The target is alpha-ketoglutarate-dependent dioxygenase oryG, from leotiomyceta.

Target sequence: MHSTKVTYPEPMQLSGILDQYESFQVTPCIGTEFPKANLAEWLHSPNADALLRDLAITIAQRGVVFFRAQTDLDGELQKELTHRLGVQSGKPAGHRLSKHPLHLIRKDDPEMGVLDPGRQQKLHGVENTQKRQRAVLEYHSDGSYEVCPPDFTMLRMTEIPPTGGDTLWASGYELYDRLSTPYQKFFESLTAQHEVPSLRKLAETEPGIYDGPRGAPANTDMQFKQSHPMVRTHPVTGWKTLFAGGLHCRRVNDVTDFESEQLLSKIISLVGDNHDLQVRFRWNNPGDVAIWDNRCVLHCPTQDHYGLGGRMGYRTMGIAEKPYLDPNSPSRQEALAAAAK

Starting minibinder sequence: GIPIDFEGLTKEQLEEILEILAKTDDKRLKIVAEELLEKKENKALFKFILAEANDKLKERKDEYKRANEEERLEILFEIFFEIEKEVDEIESI

Predicted complex (target, then binder):
């Protein structure tokens, strides 16, 4: 016998504990908002584990969830929430929060990303003179260049401009489902390379600057370049999702340069041309929160607020598993159809 | 003129170039030069900026030497703006 028996995580099922909180689907395929829920209350509840487990499953199914005016949530609670979402949804033992690759030279909290309005304001005039035409090219999955990419990213906005600064998400499940069967099978046979050349170049000029793991034992690569399946199975839902394309995904492996360029161009065109697989979130209040699952969405800033007012927020990312494809896993469409019977 | 040594800039020569550029009438180039100069106290990051500047200037040496004054400023803007974008990515990712 020459086949290897591989076991994959079983999909997780909602308990229903979140049914007591008002929510609505922002769009049919992606995005759910909890307009009145309080995350700090969930974290302090004797039922926190069950609440966070169902929240993690909801995010894995819906791609992104939204909360309004979470003024009771501080940075330490934000880090706790982001980490515990992964813990309650089966992330590998020893995986924690992502650490910024440059934590040795940044004297701030390496587990907390900060959107800095001063930096954005200084570049406003320069970027406007470059005639932006392909904003869709900014879509990405956070940290996809790591051996074990992030699961959940949480963004909490504390300063919101008077207009602009929305964030967009696109469903990887829907992107997969809109491919024809031959293209689904083709993409399932492929891996793609995710990288950040600037981080690699810095490591070459200053060896040792990235000494140590970045939130998981395997996340130590000094090349900031990893190949992953173009189609992966989400361990929480069991659904196939596209996990390719966007800013960090620079090359499809084992095809020609021209074929790679065309395939990546096709993916980003599917994202941009199909507004009905996207959701846009307008940040309205300090304390507004979005939490998304990097395994099944791409996301993109609008960057249209530069020069119009400050925008400041705090970002935390958990660390997921190494991506895999279970060849027997269903698409989202197949899974939902089967459940409806 | 702007004193560019295409065989390789030192840290001090890069600082001098950026200081000259920070005083130009070209508002875009001024802003980019000022942003890069603010990094000079971060030794690792400024070493990166120096390495990138040397690589990009060397790549565009012949184009630069054939260019007129207006075109030369545009080449320098393109080079240093790309470096500033890399620095911003490094700091924010």
């Amino acid at each position: 016998m020459h086949s290897t028996k591989v076991t994959y995580p079983e999909p997780m099922q909602l308990s229903g504990i979140l049914d007591q909180y008002e929510s609505f689907q922002v769009t049919p395929c992606i995005g759910t908002e909890f307009p009145k829920a309080n995350l700090a209350e969930w974290l302090h509840s004797p039922n926190a584990d069950a609440l966070l487990r169902d929240l993690a499953i909801t995010i894995a199914q819906r791609g992104v969830v939204f909360f309004r005016a979470q003024t009771d949530l501080d940075g330490e609670l934000q880090k706790e929430l982001t980490h515990r979402l992964g813990v309650q949804s089966g992330k590998p033992a020893g995986h924690r929060l992502s650490k910024h690759p440059l934590h040795l030279i940044r004297k701030d909290d390496p587990e907390m990303g900060v959107l800095d309005p001063g930096r954005q304001q200084k570049l406003h005039g320069v970027e406007n003179t470059q005639k932006r035409q392909r904003a869709v090219l900014e879509y990405h999955s956070d940290g996809s260049y790591e051996v074990c990419p992030p699961d959940f990213t949480m963004l909490r906005m504390t300063e919101i401009p008077p207009t602009g600064g929305d964030t967009l998400w696109a469903s990887g499940y829907e992107l997969y489902d809109r491919l024809s069967t031959p293209y689904q099978k083709f993409f399932e046979s492929l891996t793609a390379q995710h990288e950040v050349p600037s981080l690699r170049k810095l490591a070459e000029t200053e060896p040792g600057i990235y000494d140590g793991p970045r939130g998981a034992p395997a996340n130590t690569d000094m090349q900031f370049k990893q190949s992953h399946p173009m189609v992966r199975t989400h361990p929480v839902t069991g659904w196939k999702t596209l996990f390719a394309g966007g800013l960090h995904c620079r090359r499809v492996n084992d095809v020609t340069d021209f074929e790679s360029e065309q395939l990546l161009s096709k993916i980003i065109s599917l994202v941009g041309d199909n507004h009905d697989l996207q959701v846009r979130f307008r940040w309205n209040n300090p304390g507004d929160v979005a939490i998304w699952d990097n395994r099944c969405v791409l996301h993109c800033p609008t960057q249209d607020h530069y020069g119009l007012g400050g925008r400041m927020g705090y970002r935390t990312m958990g660390i997921a598993e190494k991506p895999y494809l279970d060849p027997n896993s269903p698409s989202r469409q197949e899974a939902l159809a089967a459940a409806a019977k | 003129g702007i004193p560019i040594d295409f065989e390789g800039l030192t840290k001090e020569q890069l600082e001098e170039i950026l200081e000259i550029l920070a005083k130009t009438d070209d508002k875009r180039l001024k802003i980019v030069a000022e942003e890069l100069l603010e990094k000079k106290e971060n030794k690792a990051l400024f070493k990166f900026i120096l390495a990138e500047a040397n690589d990009k200037l060397k790549e565009r040496k012949d184009e630069y030497k054939r260019a007129n004054e207006e075109e030369r400023l545009e080449i320098l803007f393109e080079i240093f703006f790309e470096i500033e974008k890399e620095v911003d990515e490094i700091e924010s990712i």

Every structure here is a computed model, and every change in binding is a prediction, not a measurement.

In the starting design, binder Arg28 on helix 2 rests against target Thr129, while binder Phe48 on helix 3 covers target Lys201 and Leu202. What does the first trial, Arg28Val/Phe48His, do to predicted binding? It underperforms the incumbent in silico by a wide margin, so the starting design stays. Val28 now leans on target Val126, and His48 still reaches Lys201 and Leu202. The hydrogen bond from binder Lys47 to the backbone of target Thr205 disappears. Histidine is smaller and more polar than phenylalanine, which may weaken the greasy cover over Leu202, but the pair cannot be separated.

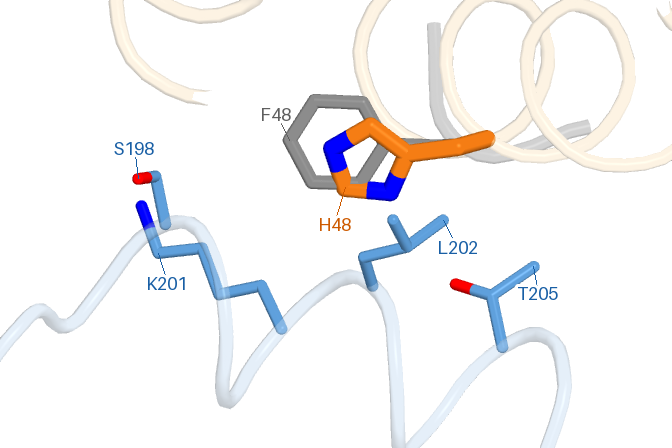
Close-up of Phe48His, with the old side chain in gray, the new one in orange and the target's Ser198, Lys201, Leu202 and Thr205 in blue. Dashes in these pictures mark polar contacts in a single prediction; the text goes by what most predictions agree on, which may be fewer bonds.

Binder Glu86, on helix 4, sits against target Ser198 without a salt bridge. How does Glu86Met fare? It outperforms the incumbent in silico and is carried forward. Met86 occupies the same place against Ser198, so the contact list barely explains the gain. One inference is that a charge with no partner here is worth less than a flexible, nonpolar side chain.

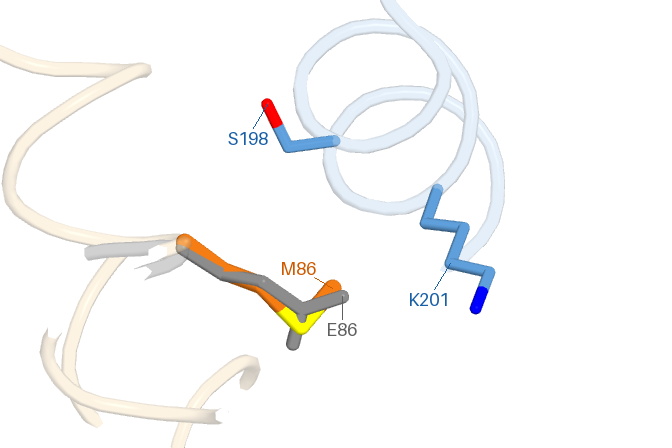
Close-up of Glu86Met beside the target's Ser198 and Lys201.

On helix 2, binder Glu35 forms a salt bridge with target Lys122. If Glu35Asn removes the charge but keeps a polar side chain, does the design hold up? It underperforms in silico, and the incumbent stays. Asn35 instead hydrogen-bonds to the backbone of target Gln121. The neighboring salt bridge from binder Glu38 to Lys122 is lost as well. Asparagine is neutral, so the likely cost is weaker attraction to a positively charged lysine.

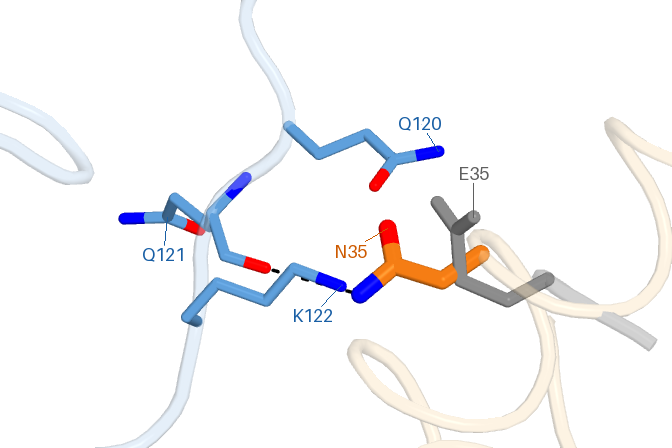
Close-up of Glu35Asn, with the target's Gln120, Gln121 and Lys122 drawn.

Binder Ile93 is the final residue of the chain, in a loop after helix 4. It nestles among target Tyr145, Val196 and Leu199, and its backbone hydrogen-bonds to target Arg315. Is there room for a larger aromatic ring, as in Ile93Phe? In silico the replacement underperforms, and the incumbent is kept. Phe93 touches more of the target, adding Pro101 and His248, yet its backbone bond moves from Arg315 to His100. Phenylalanine's extra bulk probably disturbs how the chain end settles, so more contacts do not mean a better prediction.

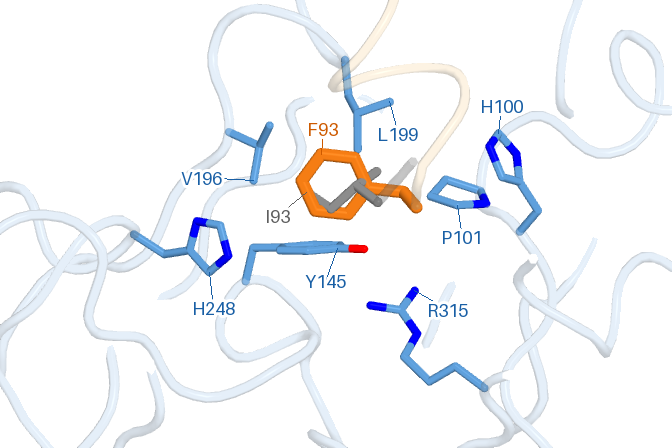
Close-up of Ile93Phe among the target's His100, Pro101, Tyr145, Val196, Leu199, His248 and Arg315.

What if the same position takes a still larger ring while the acid on helix 2 gets shorter? The trial is Glu35Asp/Ile93Trp, starting from the Glu35 bridge to target Lys122 and the Ile93 pocket just described. It underperforms by a wide margin in silico, and the incumbent remains. Asp35 keeps its bridge to Lys122. Trp93 touches Pro101, Tyr145 and His248 but loses Val196, Leu199 and the backbone bond to Arg315. Tryptophan's size is a plausible culprit, though the trial does not isolate it.

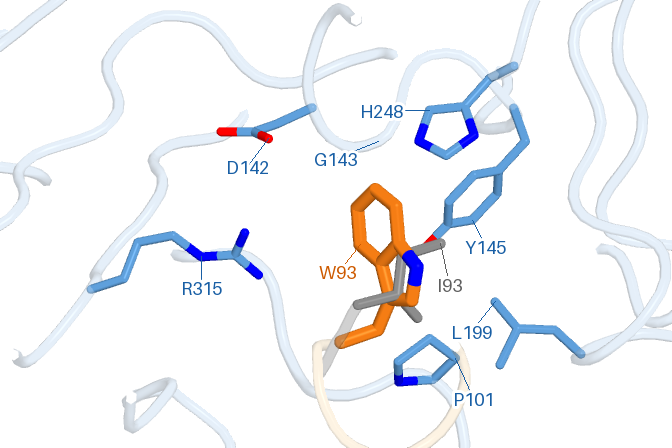
Close-up of Ile93Trp with the target's Pro101, Asp142, Gly143, Tyr145, Leu199, His248 and Arg315.

Binder Ile90, on helix 4, is buried against target Leu102, Ser198, Leu199 and Leu202, with a backbone hydrogen bond to His100. Can that position carry a charge, in Glu35Asp/Ile90Asp? The pair falls far short of the incumbent in silico and is dropped. The whole binder shifts in the model. Asp90 finds polar partners, including a salt bridge with target Arg106, and Asp35 pairs with Arg119 instead of Lys122. A charged side chain suits a leucine-lined site poorly, which may be why the pose moves, but Glu35Asp could contribute too.

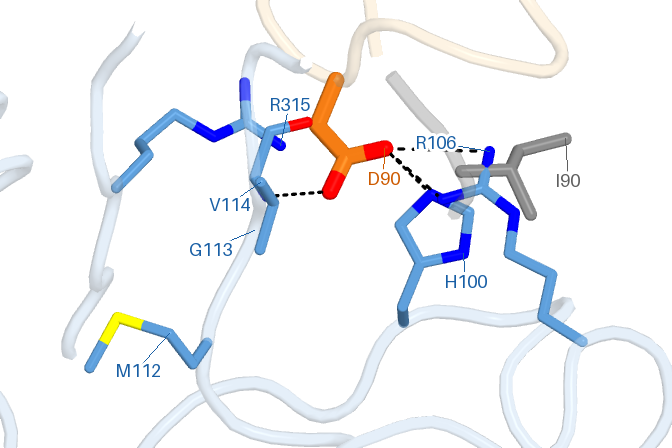
Close-up of Ile90Asp, the old binder laid onto the new pose, with the target's His100, Arg106, Met112, Gly113, Val114 and Arg315.

Helix 3 places the small binder Ala44 against target Glu206. Does a long, positive side chain there, Ala44Arg, change the prediction? It performs about level with the incumbent in silico, so the incumbent stays. Arg44 does gain a salt bridge with Glu206, a hydrogen bond to the backbone of Pro207 and contact with Ile209. The opposite charges match, but any benefit may be offset by the cost of holding a long, flexible side chain in place.

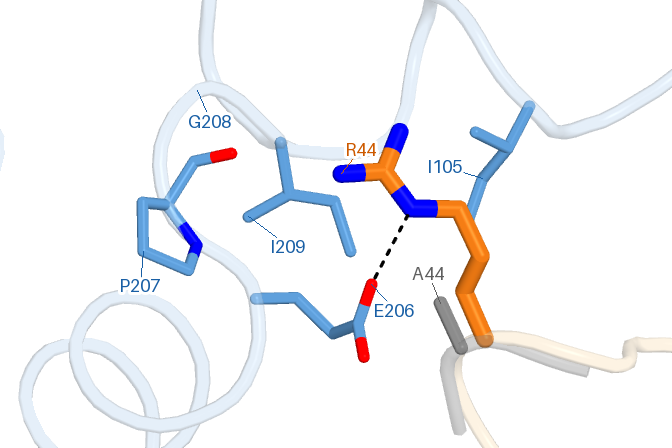
Close-up of Ala44Arg near the target's Ile105, Glu206, Pro207, Gly208 and Ile209.

Binder Phe81, on helix 4, lies on target Val126 and Gln130, while Ile93 keeps its place at the chain end. What follows from making both more polar, with Phe81Thr/Ile93Gln? This version underperforms in silico, leaving the incumbent in place. Thr81 has no steady contact with the target. Gln93 keeps the backbone bond to Arg315 and gains a hydrogen bond to Tyr145, but loses Val196. Both replacements give up nonpolar surface, a reasonable explanation that cannot be divided between them.

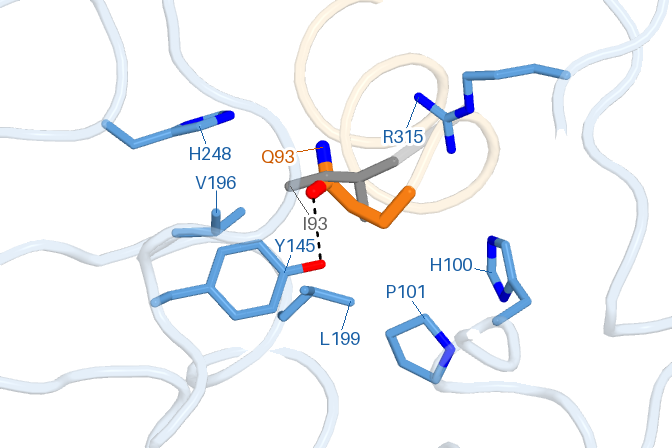
Close-up of Ile93Gln with the target's His100, Pro101, Tyr145, Val196, Leu199, His248 and Arg315.

Binder Asn42, in the loop before helix 3, only grazes target Ile105. Binder Ser92, near the end of helix 4, offers a backbone hydrogen bond to target Arg315. Where does Asn42Glu/Ser92Asn lead? It outperforms the incumbent in silico, and both replacements are carried forward. Neither new side chain gains a firm contact in this model: Glu42 has none that is steady, and Asn92 lies only lightly against His100, Val114 and Arg315. Glu42 does add negative charge to a binder facing several lysines and arginines, which may help, but the contacts leave the gain largely unexplained.

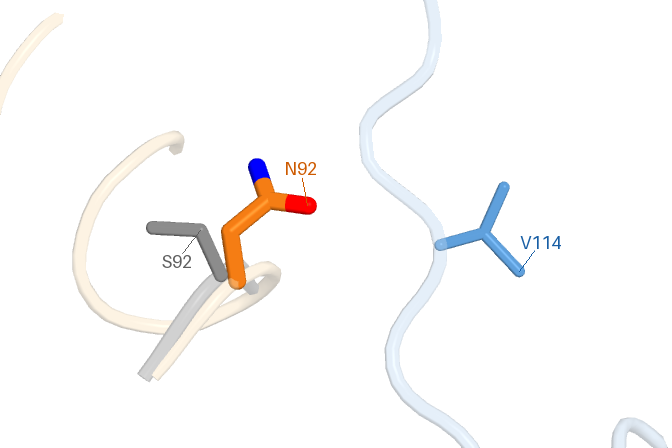
Close-up of Ser92Asn and the target's Val114.

Binder Phe77, on helix 4, rests on target Val126. Is the aromatic ring needed, or will Phe77Leu serve? The two versions are about equal in silico, and the incumbent is retained. Leu77 makes no steady contact with the target, while binder Ile31 picks up Leu123. Both side chains are nonpolar, which may be enough at this position.

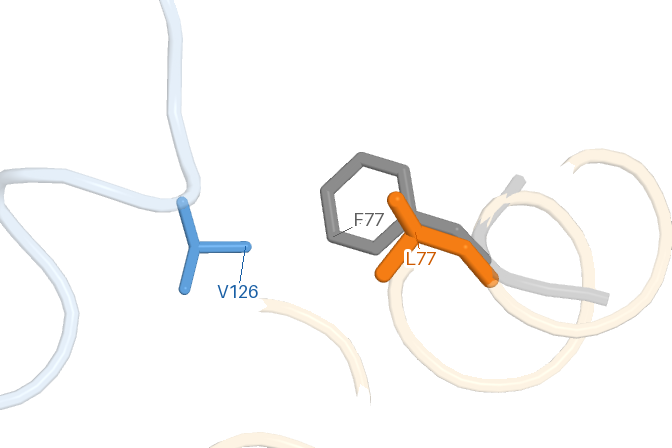
Close-up of Phe77Leu and the target's Val126.

Further along helix 4, binder Glu89 touches target Val196 and hydrogen-bonds to Ser198. Does Glu89Asp, with the same charge on a shorter side chain, do the same job? In silico it underperforms, so the incumbent stands. Asp89 makes only slight contact with Ser198 and none with Val196. Since the charge is unchanged, the lost reach is the likely reason.

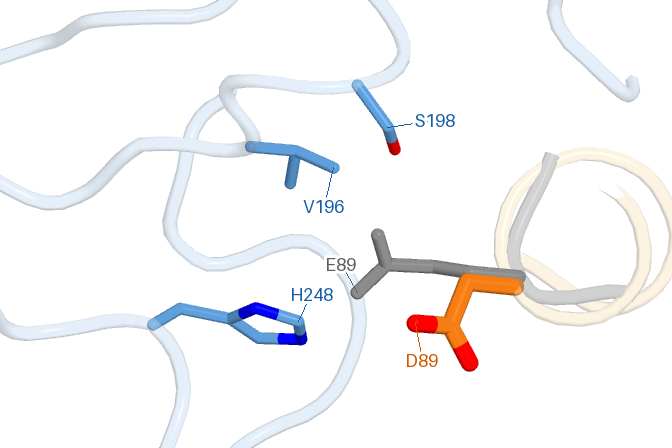
Close-up of Glu89Asp with the target's Val196, Ser198 and His248.

Return to two nonpolar anchors: binder Phe48 over target Lys201 and Leu202, and binder Ile90 among Leu102, Ser198, Leu199 and Leu202. Can their side chains be reshaped without adding polarity, as in Phe48Ile/Ile90Phe? The predicted result is far worse than the incumbent, which stays. The model is too uncertain to place either new side chain, so no contacts can be compared. A mismatch in size or shape is possible, but the cause remains open.

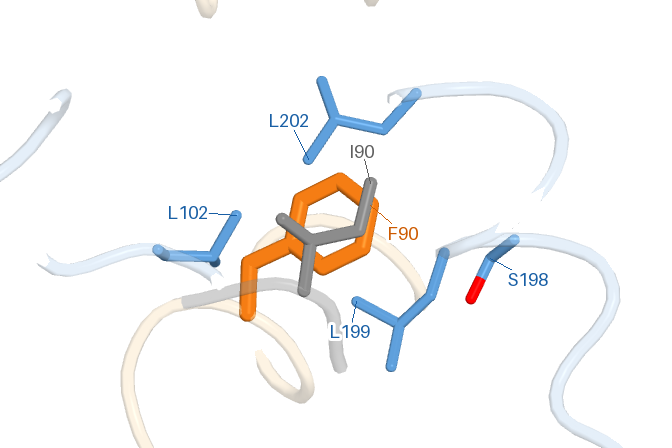
Close-up of Ile90Phe with the target's Leu102, Ser198, Leu199 and Leu202.

Two binder acids now come into question: Glu52 on helix 3, in a salt bridge with target Lys201, and Glu84 on helix 4, in one with Arg119. What happens when Glu52Val/Glu84Ala removes both charges? The design outperforms the incumbent in silico and is carried forward. Val52 lies against Lys201, and Ala84 only grazes Leu123. Elsewhere, Glu42 now bridges to Arg106. One inference is that these exposed salt bridges were worth little, and that Val52 can use the nonpolar part of lysine's side chain. The separate contributions are unknown.

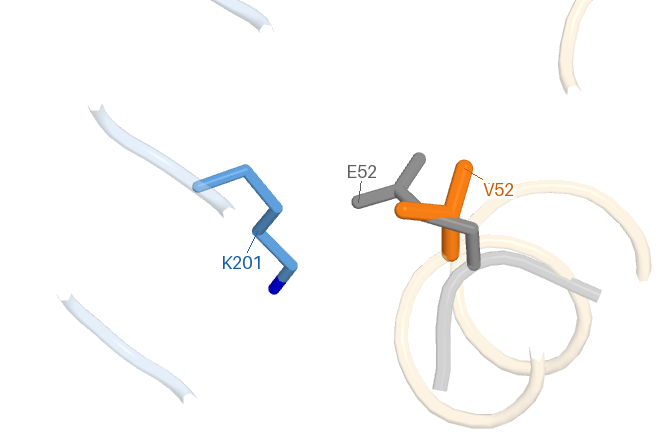
Close-up of Glu52Val beside the target's Lys201.

With binder Glu42 now paired with target Arg106, does an uncharged aromatic residue, Glu42Tyr, do better or worse? Neither: it is on a par with the incumbent in silico, and Glu42 is kept. Tyr42 lies against Ile105 and Arg106. Its ring contacts may make up for the lost charge pairing.

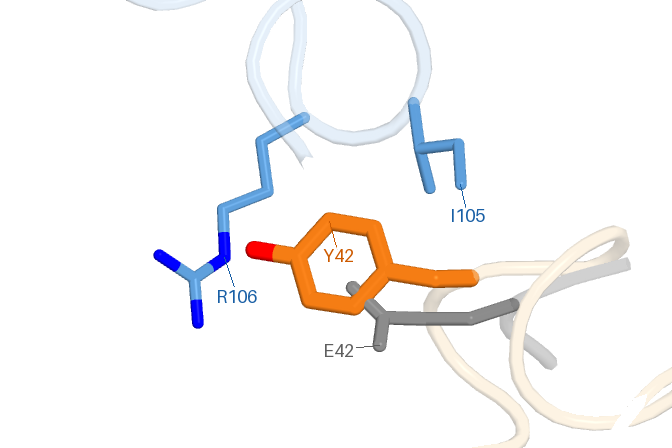
Close-up of Glu42Tyr with the target's Ile105 and Arg106.

The overall best design therefore carries Asn42Glu, Glu52Val, Glu84Ala, Glu86Met and Ser92Asn, and is predicted to outperform the starting design by a wide margin.

Final sequence: GIPIDFEGLTKEQLEEILEILAKTDDKRLKIVAEELLEKKEEKALFKFILAVANDKLKERKDEYKRANEEERLEILFEIFFEIAKMVDEIENI

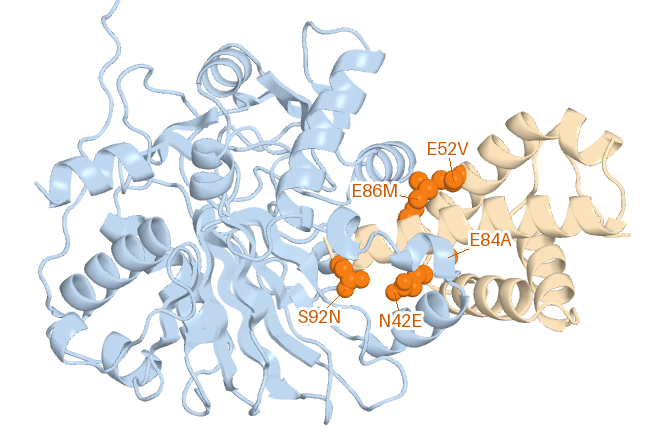
The whole final complex, with the target in pale blue, the binder in pale orange and the side chains that differ from the start as orange spheres.

What does this target want from a binder? The predictions favor a nonpolar core with selective charge around it. Ile90 and Ile93 serve the region around Leu102, Tyr145, Val196, Leu199 and Leu202. At 93, phenylalanine alone is worse, and tryptophan and glutamine appear only in losing pairs. At 90, aspartate and phenylalanine likewise fail only in company, so medium-sized, nonpolar isoleucine is the safer choice. Phe48 deserves the same caution over Lys201 and Leu202. Near Val126, position 77 accepts phenylalanine or leucine, and Phe81 is best left nonpolar, though its own effect is not isolated.

Charge helps by position, not by quantity. Glu89 needs its full length to reach Ser198. Glu35 is better than asparagine near Lys122, although its salt bridge is absent from the final model, so that bridge may not be the whole story. Methionine is favored over glutamate at 86, and the paired trial suggests that acids at 52 and 84 are dispensable. Position 42 tolerates glutamate or tyrosine, and 44 alanine or arginine. Avoid polar groups in the leucine-lined site, oversized rings at the chain end, and the assumption that an added contact or salt bridge must improve predicted binding.